Q: What is the target, and how does the starting design sit on it?

Target sequence: MSAAALDDDREDEPRIGPHTVENWLALDPRADGAVVELSLGYFVMTPAPSREHQQASYRLAKTLEAALDAAERPDLDFAQAVNVCVSAGLRTALIPDLVVLNTEAGSVYINAADLQLVVEIWSPGNKLAERETKLTSYAAAGVPFLWTVDQPDDLRALPVLTAYRLVDGRYEVDQKLEEPGDHTISAAPVPVVVDLAKLIQRR

Starting design: MDELDELLKKAIKGGFEDQYDELKKKVKKTGNKTLEKKLEELDEAMKKYRDDKNYDAQQDAKYLFALLIILLMQEERERRRRRR

A model of the two together, with the target as the first chain:
Amino acid sequence: MSAAALDDDREDEPRIGPHTVENWLALDPRADGAVVELSLGYFVMTPAPSREHQQASYRLAKTLEAALDAAERPDLDFAQAVNVCVSAGLRTALIPDLVVLNTEAGSVYINAADLQLVVEIWSPGNKLAERETKLTSYAAAGVPFLWTVDQPDDLRALPVLTAYRLVDGRYEVDQKLEEPGDHTISAAPVPVVVDLAKLIQRR
Amino acid sequence: MDELDELLKKAIKGGFEDQYDELKKKVKKTGNKTLEKKLEELDEAMKKYRDDKNYDAQQDAKYLFALLIILLMQEERERRRRRR
Repeated sequence: MSAAALDDDREDEPRIGPHTVENWLALDPRADGAVVELSLGYFVMTPAPSREHQQASYRLAKTLEAALDAAERPDLDFAQAVNVCVSAGLRTALIPDLVVLNTEAGSVYINAADLQLVVEIWSPGNKLAERETKLTSYAAAGVPFLWTVDQPDDLRALPVLTAYRLVDGRYEVDQKLEEPGDHTISAAPVPVVVDLAKLIQRR
Repeated sequence: MDELDELLKKAIKGGFEDQYDELKKKVKKTGNKTLEKKLEELDEAMKKYRDDKNYDAQQDAKYLFALLIILLMQEERERRRRRR
């Protein structure tokens, strides 16, 4: 039986595990665009992201790039949707929407120790169990800053950005952005100016 | 420590379904109401999966199991500080 035998979870009955980070990295991309992550050895899946999700991610990536350029931090870089080994020992691997990471970080996958910021863009389909578990996983891995962007059902309404700081192994809310206009986020490796209206900008 | 480390190792090797009863025992032993409430959520997700083969409930169960393991590890760290 080859490494491909791990696909059993996708067809009939869920396979509980154990799956390793190496097993997860070996998975073929799904034809339907659904994303597969690994949580404590179990494959978990989310639907392919919406256009609005991808547009918000791109706009926020431009915002992060501008902030890094302005801060003159050549030791930091950013990336979208990269493979993150959150914990090999806990068999947890995730694909955050955006990261700010150390430039010496890996290419094929990133160790959580090299992350400075993780950004998760939530849609209404991301249920509470997923959200709590991911935040708890990143906190246990020691990621210093985490942002969540909550996209509303009404595509014309502003998203809510919550910026967290890691304090004693737990994320504490540092800022919550709910209004349009430029706001500076300090719960980040560099100051970042965010305008929520730009994340949902339509032409 | 010994008991929680063994649960984690078994869950990683054998899967959460095999470890569900032991997880429930460890959560109840803590007396921690937050953990007990999350266990109730896991119980509900497991029931919905078994009754209806509900995919969302299956995903919730996987996440809730993982969450409870991490929280138990944190509770064990706090317990060690108090006991010696």

A: The target is a Uma2 family endonuclease from Crossiella equi, possibly just one domain, and the design is an 84-residue helical minibinder. All structures and outcomes here are computed, not measured.

The binder's fourth helix makes most of the contacts. Its Tyr63, Leu64, Leu67 and Ile70 lie against a target helix spanning Ala129 to Thr136, while its Gln59 and Lys62 hydrogen-bond to the backbone of a target strand at Met45 and Phe43. The binder's first helix reaches target Leu90 and Arg91.

Q: The first candidate changes binder Lys13 to Arg. Is that predicted to help or hurt?

A: Neither. Lysine in this first-helix position only grazes target Pro18, and arginine grazes Pro14 and Pro18. The pose shifts, but the charge is kept and the contact stays marginal.

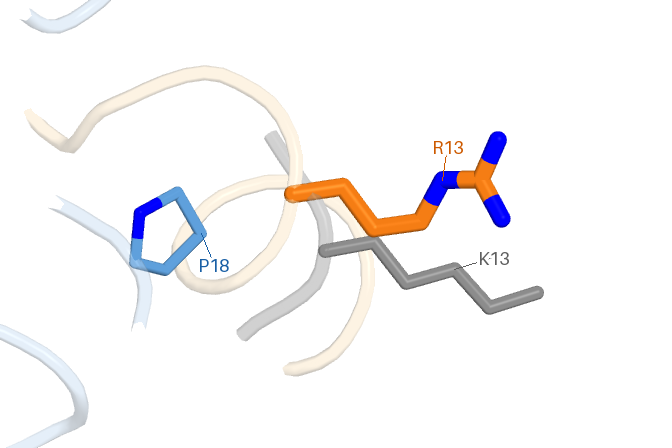
Lys13 to Arg near target Pro18, with the old side chain gray, the new one orange and target residues blue. Throughout, dashed lines are the polar contacts of just the one model drawn; some don't hold up in repeat predictions, and the text doesn't count them.

Q: Would Leu67 to Phe be expected to bind more weakly than the working design, or more strongly?

A: Far more weakly, most likely. Leucine nestles against target Glu132, Thr133 and Thr136, whereas the variant cannot be placed reliably. A rigid ring may be too bulky there.

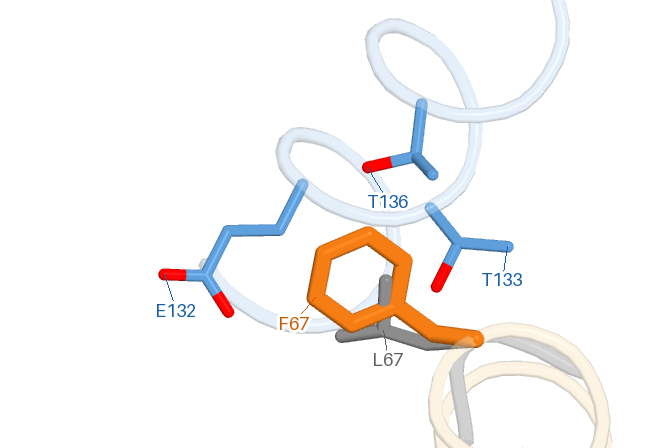
Leu67 to Phe, laid onto the earlier pose, with target Glu132, Thr133 and Thr136.

Q: Does predicted binding rise with Gln58 to Pro and Lys62 to Ala?

A: No, it falls. Lys62 touches target Tyr42 and Val44 and hydrogen-bonds to the Phe43 backbone; alanine keeps only Tyr42. Position 58 makes no lasting contact either way, but proline may distort the fourth helix. The pose moves, and either mutation could be responsible.

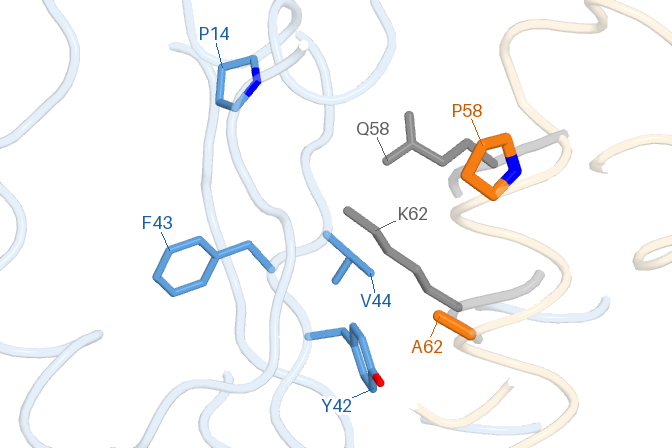
Gln58 to Pro and Lys62 to Ala, with target Tyr42, Phe43 and Val44.

Q: What is the predicted effect of Leu67 to Val?

A: It hurts badly, leaving no dependable placement. Valine is shorter and less suited to helices, and may not reach the target helix as leucine does. With phenylalanine also costly, shape seems to matter beyond hydrophobicity.

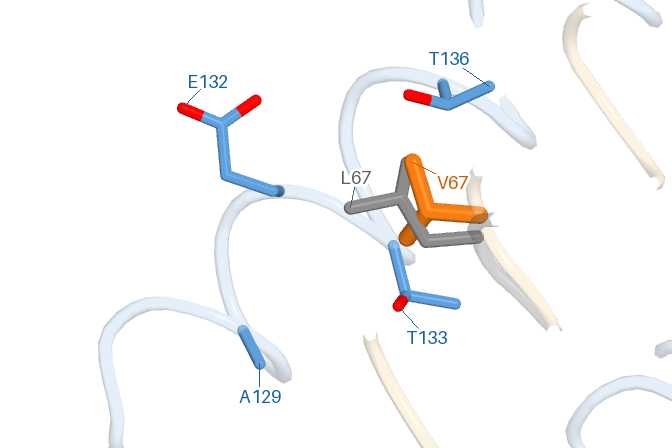
Leu67 to Val, with target Ala129, Glu132, Thr133 and Thr136.

Q: Should Phe16 to Leu bind more weakly or more strongly?

A: Probably neither; the predictions are roughly equal. Phe16, in the second helix, leans on target Tyr42 and bonds to it through the backbone. Leucine merely brushes target Ile16, so the lost contacts appear dispensable.

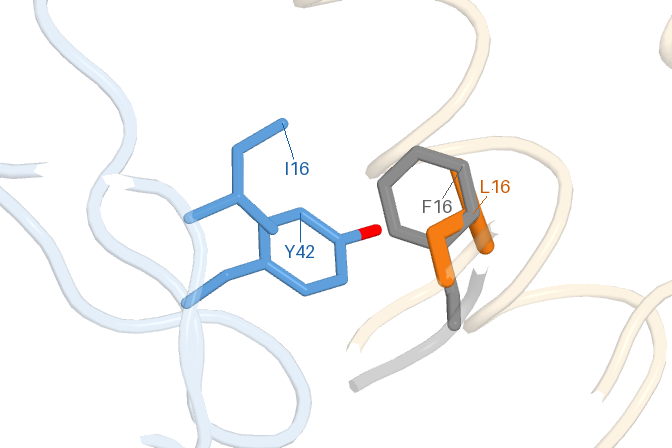
Phe16 to Leu, with target Ile16 and Tyr42.

Q: Does computed binding rise after Lys53 to His?

A: No, it stays flat. Neither side chain engages the target steadily from this binder loop, although the pose shifts.

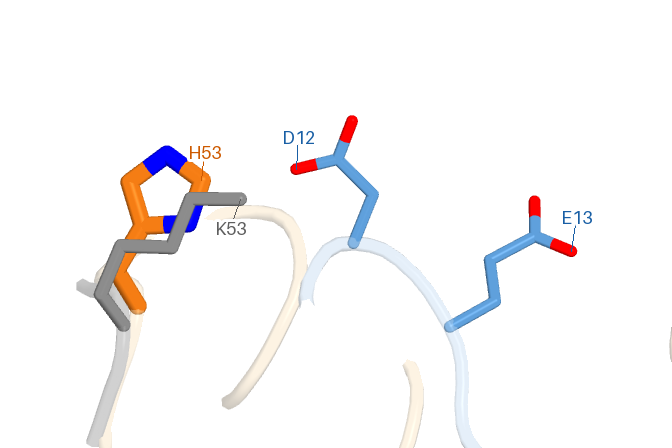
Lys53 to His, with target Asp12 and Glu13.

Q: Are Lys13 to Ser and Tyr49 to Leu predicted to help or hurt?

A: They hurt greatly, and the binder's placement becomes uncertain. Lys13 hardly meets the target and Tyr49, in the third helix, has no stable contact, so the interface does not explain this. The binder's own fold might suffer.

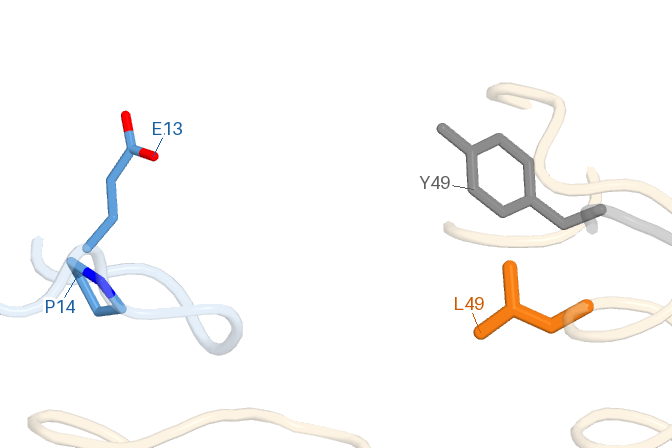
Tyr49 to Leu, with target Glu13 and Pro14.

Q: Would Lys38 to Arg, Leu71 to Asn and Met73 to Gln weaken or strengthen modelled binding?

A: Weaken it greatly, most likely, with no trustworthy pose. Beforehand, Lys38 forms a salt bridge with target Glu132, Leu71 skims Thr136 and Met73 rests on Leu90. Making hydrophobic fourth-helix positions polar could be the cost, but no mutation is isolated.

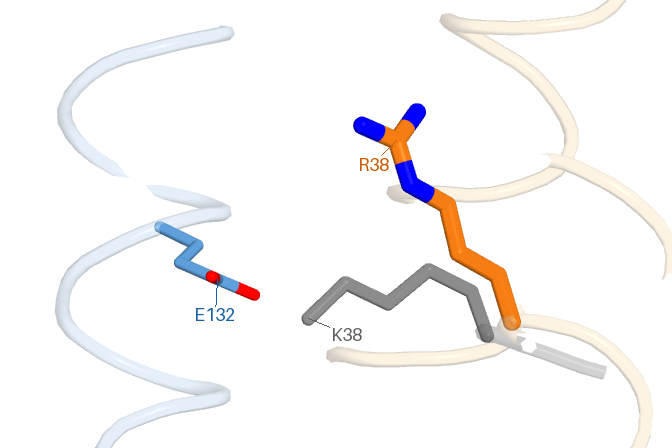
Lys38 to Arg, laid onto the earlier pose, with target Glu132.

Q: Does predicted binding rise after Gln74 to Arg?

A: Yes, it rises. Glutamine only brushes target Gly169, while arginine lies against target Arg170. Their charges match, but arginines can stack their flat ends, which may offset the repulsion. The pose shifts and binder Phe16 loses its hydrogen bond to target Tyr42. Arg74 enters the working design.

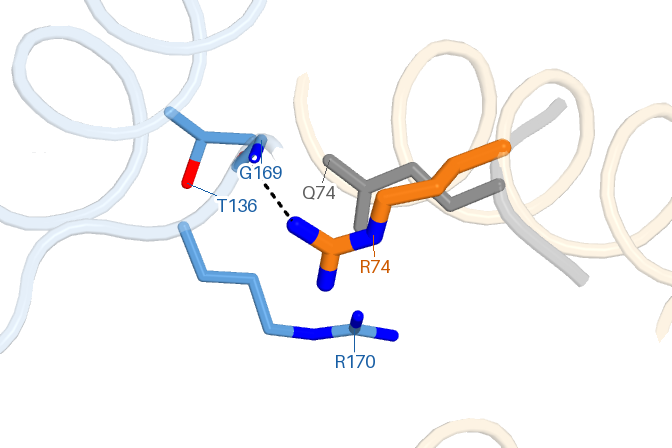
Gln74 to Arg, with target Thr136, Gly169 and Arg170.

Q: Is Leu71 to Lys expected to help or hurt?

A: It hurts considerably. A faint contact with target Thr136 becomes a faint one with Glu132, which explains little. Both candidates with a polar residue here fare badly, so leucine may support the binder's own packing.

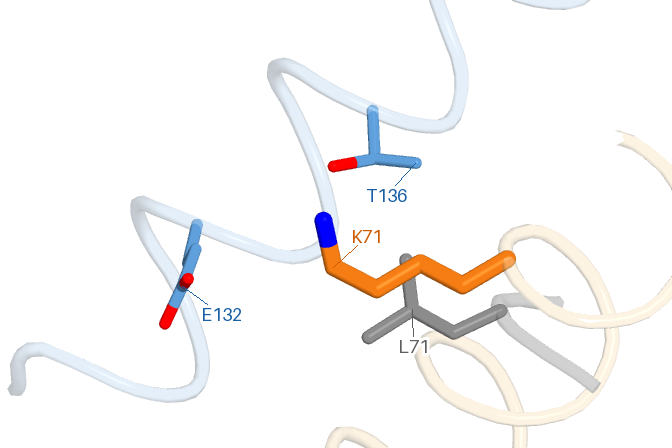
Leu71 to Lys, with target Glu132 and Thr136.

Q: Would Tyr63 to Arg bind more weakly or more strongly?

A: Far more weakly, the prediction says. Tyr63 bridges target Val44 on the strand and Ala129, Glu130 and Thr133 on the helix, with a backbone hydrogen bond to Thr133. Arginine yields no reliable pose, perhaps because a flexible, charged chain cannot fill the ring's space.

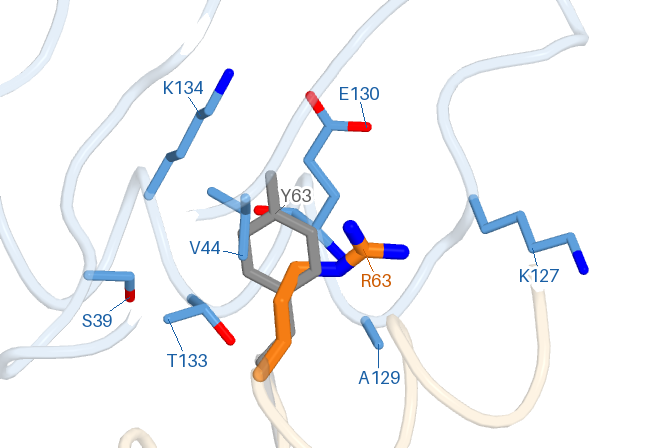
Tyr63 to Arg, laid onto the earlier pose, with target Val44, Ala129, Glu130 and Thr133.

Q: Does modelled binding rise with Ile12 to Leu and Ile70 to Leu?

A: Yes. Ile12 has no steady contact in the working design, whereas Leu12 reaches target Arg91 in a shifted pose. Position 70 keeps target Thr136 and Ser137. Leucine also suits helices better, so either mutation may contribute. Both carry forward.

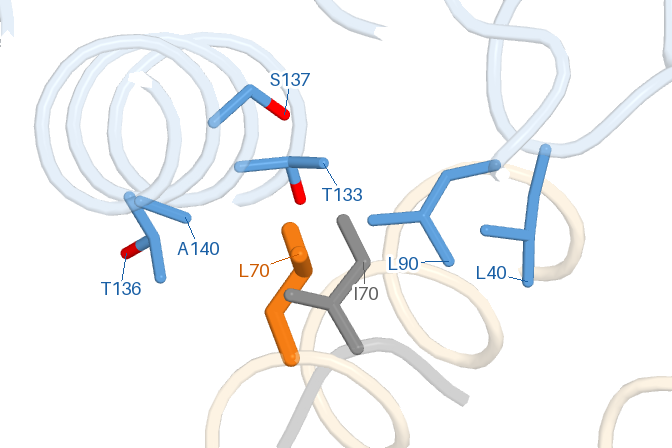
Ile70 to Leu, with target Leu90, Thr136 and Ser137.

Q: What does the prediction make of Arg81 to Lys?

A: It neither helps nor hurts. Near the binder's end, arginine just grazes target Asp168, and lysine gives up that marginal contact.

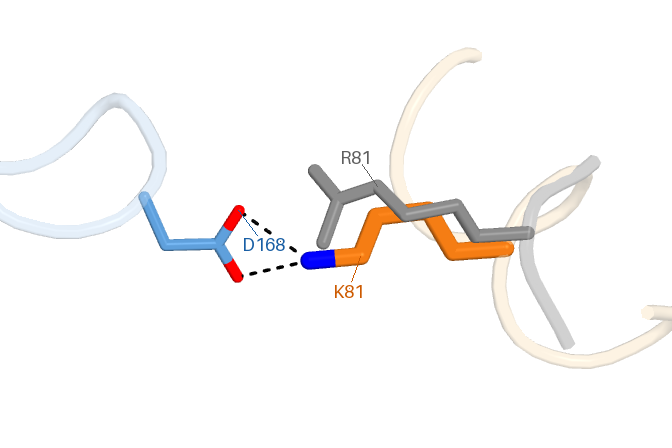
Arg81 to Lys, with target Asp168.

Q: Should Gly14 to Asp weaken or strengthen predicted binding?

A: Strengthen it, most likely. Glycine skims target Pro18 and Tyr42, and aspartate only Pro18, but binder Leu12 gains a backbone hydrogen bond to target Arg91. Replacing flexible glycine may steady the first helix. Asp14 is kept.

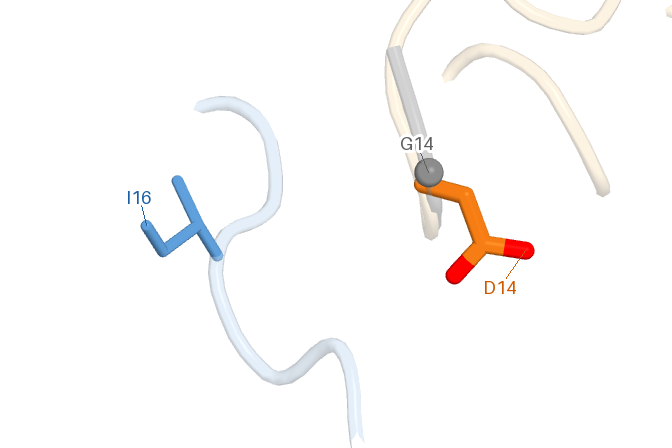
Gly14 to Asp, with target Ile16.

Q: Does computed binding rise with Gln19 to Asn, Asp56 to Glu and Ala66 to Tyr?

A: No, it falls sharply, and no pose is convincing. Originally Gln19 is free of lasting contacts, Asp56 brushes target Lys127 and Ala66 sits against Leu40. Tyrosine might crowd this arrangement, but the three effects cannot be separated.

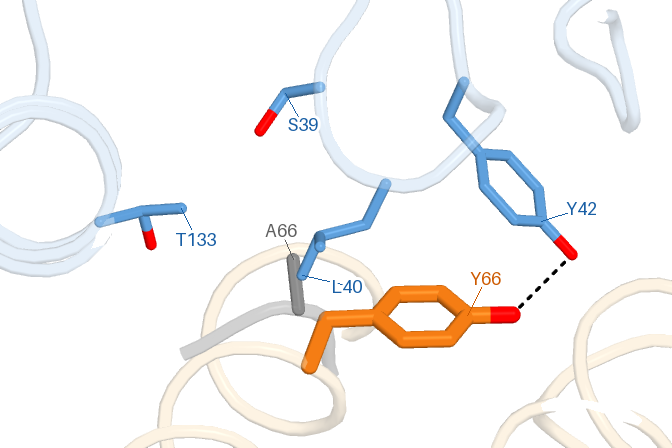
Ala66 to Tyr, with target Ser39, Leu40, Tyr42 and Thr133.

Q: Are Leu12 to Ala, Leu67 to Asn and Glu78 to His predicted to help or hurt?

A: They hurt. As the pose moves, position 12 exchanges target Leu40 and Arg91 for Pro18, and position 78 loses its salt bridge with target Arg170. Asn67, branched like leucine, keeps target Thr133 and hydrogen-bonds to Thr136, but loses Glu132. Any of these losses could matter.

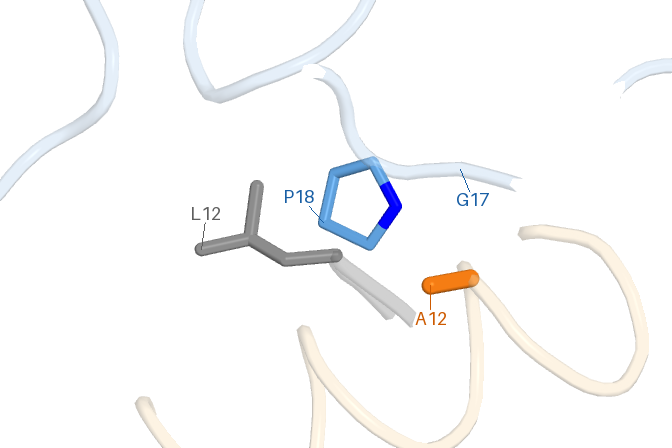
Leu12 to Ala, the old binder laid onto the new pose, with target Gly17 and Pro18.

Q: Would Leu8 to Ile, Tyr55 to Phe and Lys62 to Val bind more weakly or more strongly?

A: More strongly, by the prediction. Tyr55 hardly reaches target Met45, while Phe55 settles against the nonpolar Ile16, Val44 and Met45. Val62 gives up target Val44 and the Phe43 hydrogen bond, keeps Tyr42 and adds Ser39. Ile8 retains target Leu90 but loses Leu40, and binder Leu12 and Leu70 now reach Leu90 too. Better hydrophobic packing plausibly explains the shared gain, and all three join the working design.

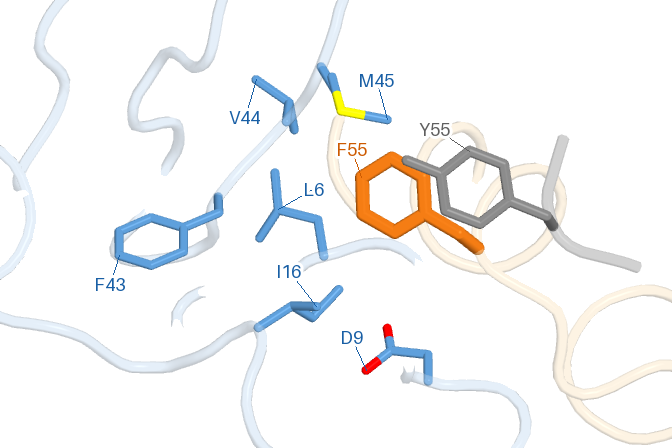
Tyr55 to Phe, the old binder laid onto the new pose, with target Ile16, Val44 and Met45.

Q: Does predicted binding rise with Ala66 to Tyr and Met73 to Gln?

A: No, it stays level. Alanine only skims the target, whereas Tyr66 contacts its Leu40, Leu90, Thr92, Thr133 and Ser137, hydrogen-bonding to Thr92. Gln73 loosens the contact with target Leu90, and binder Phe55, Ile69 and Leu70 each lose a partner. Gains and losses may cancel. Both mutations are tolerated in this setting, but neither is kept.

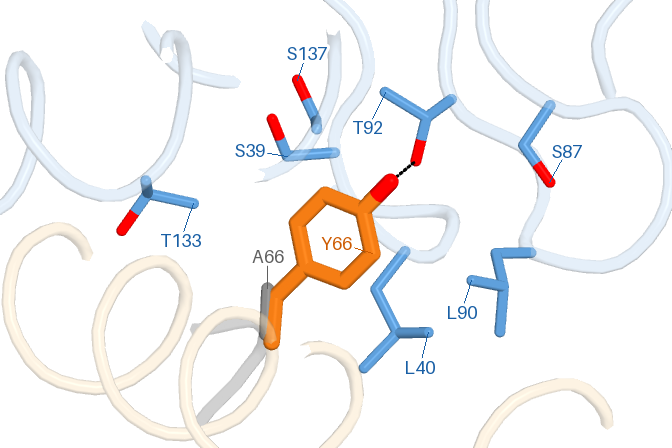
Ala66 to Tyr, with target Leu40, Leu90, Thr92, Thr133 and Ser137.

Q: Which design comes out best overall?

A: The working design, with Ile8, Leu12, Asp14, Phe55, Val62, Leu70 and Arg74. It is predicted to bind far better than the start, with a confidently modelled interface.

Final design: MDELDELIKKALKDGFEDQYDELKKKVKKTGNKTLEKKLEELDEAMKKYRDDKNFDAQQDAVYLFALLILLLMREERERRRRRR

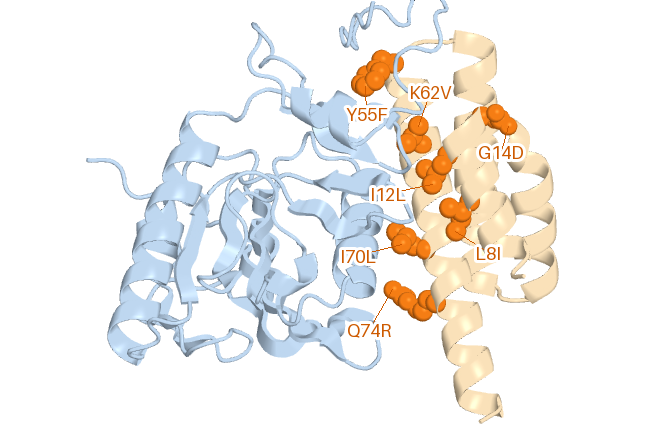
The final complex, target pale blue and binder pale orange, with side chains that differ from the start as orange spheres.

Q: What does this target want from a binder?

A: The predictions favor a fourth helix with tyrosine at 63, bridging the target's strand and helix, and leucine at 67 against target Glu132, Thr133 and Thr136. Around these, the best design sets nonpolar Phe55 and Val62 along the target strand, with Gln59 bonding to its backbone, and gathers Ile8, Leu12, Leu70 and Met73 around target Leu90. Several of those arrive together, so their individual worth is uncertain. Arg74 beside target Arg170 and Asp14 in the first helix each improve predicted binding alone, and binder Lys38, Asp60 and Glu78 form salt bridges with target Glu132, Lys127 and Arg170.

The predictions argue against phenylalanine or valine at 67, arginine at 63 and lysine at 71, and more tentatively against proline within the fourth helix. Conservative swaps at 13, 16, 53 and 81 change little, but scant target contact does not guarantee that a position is free to change.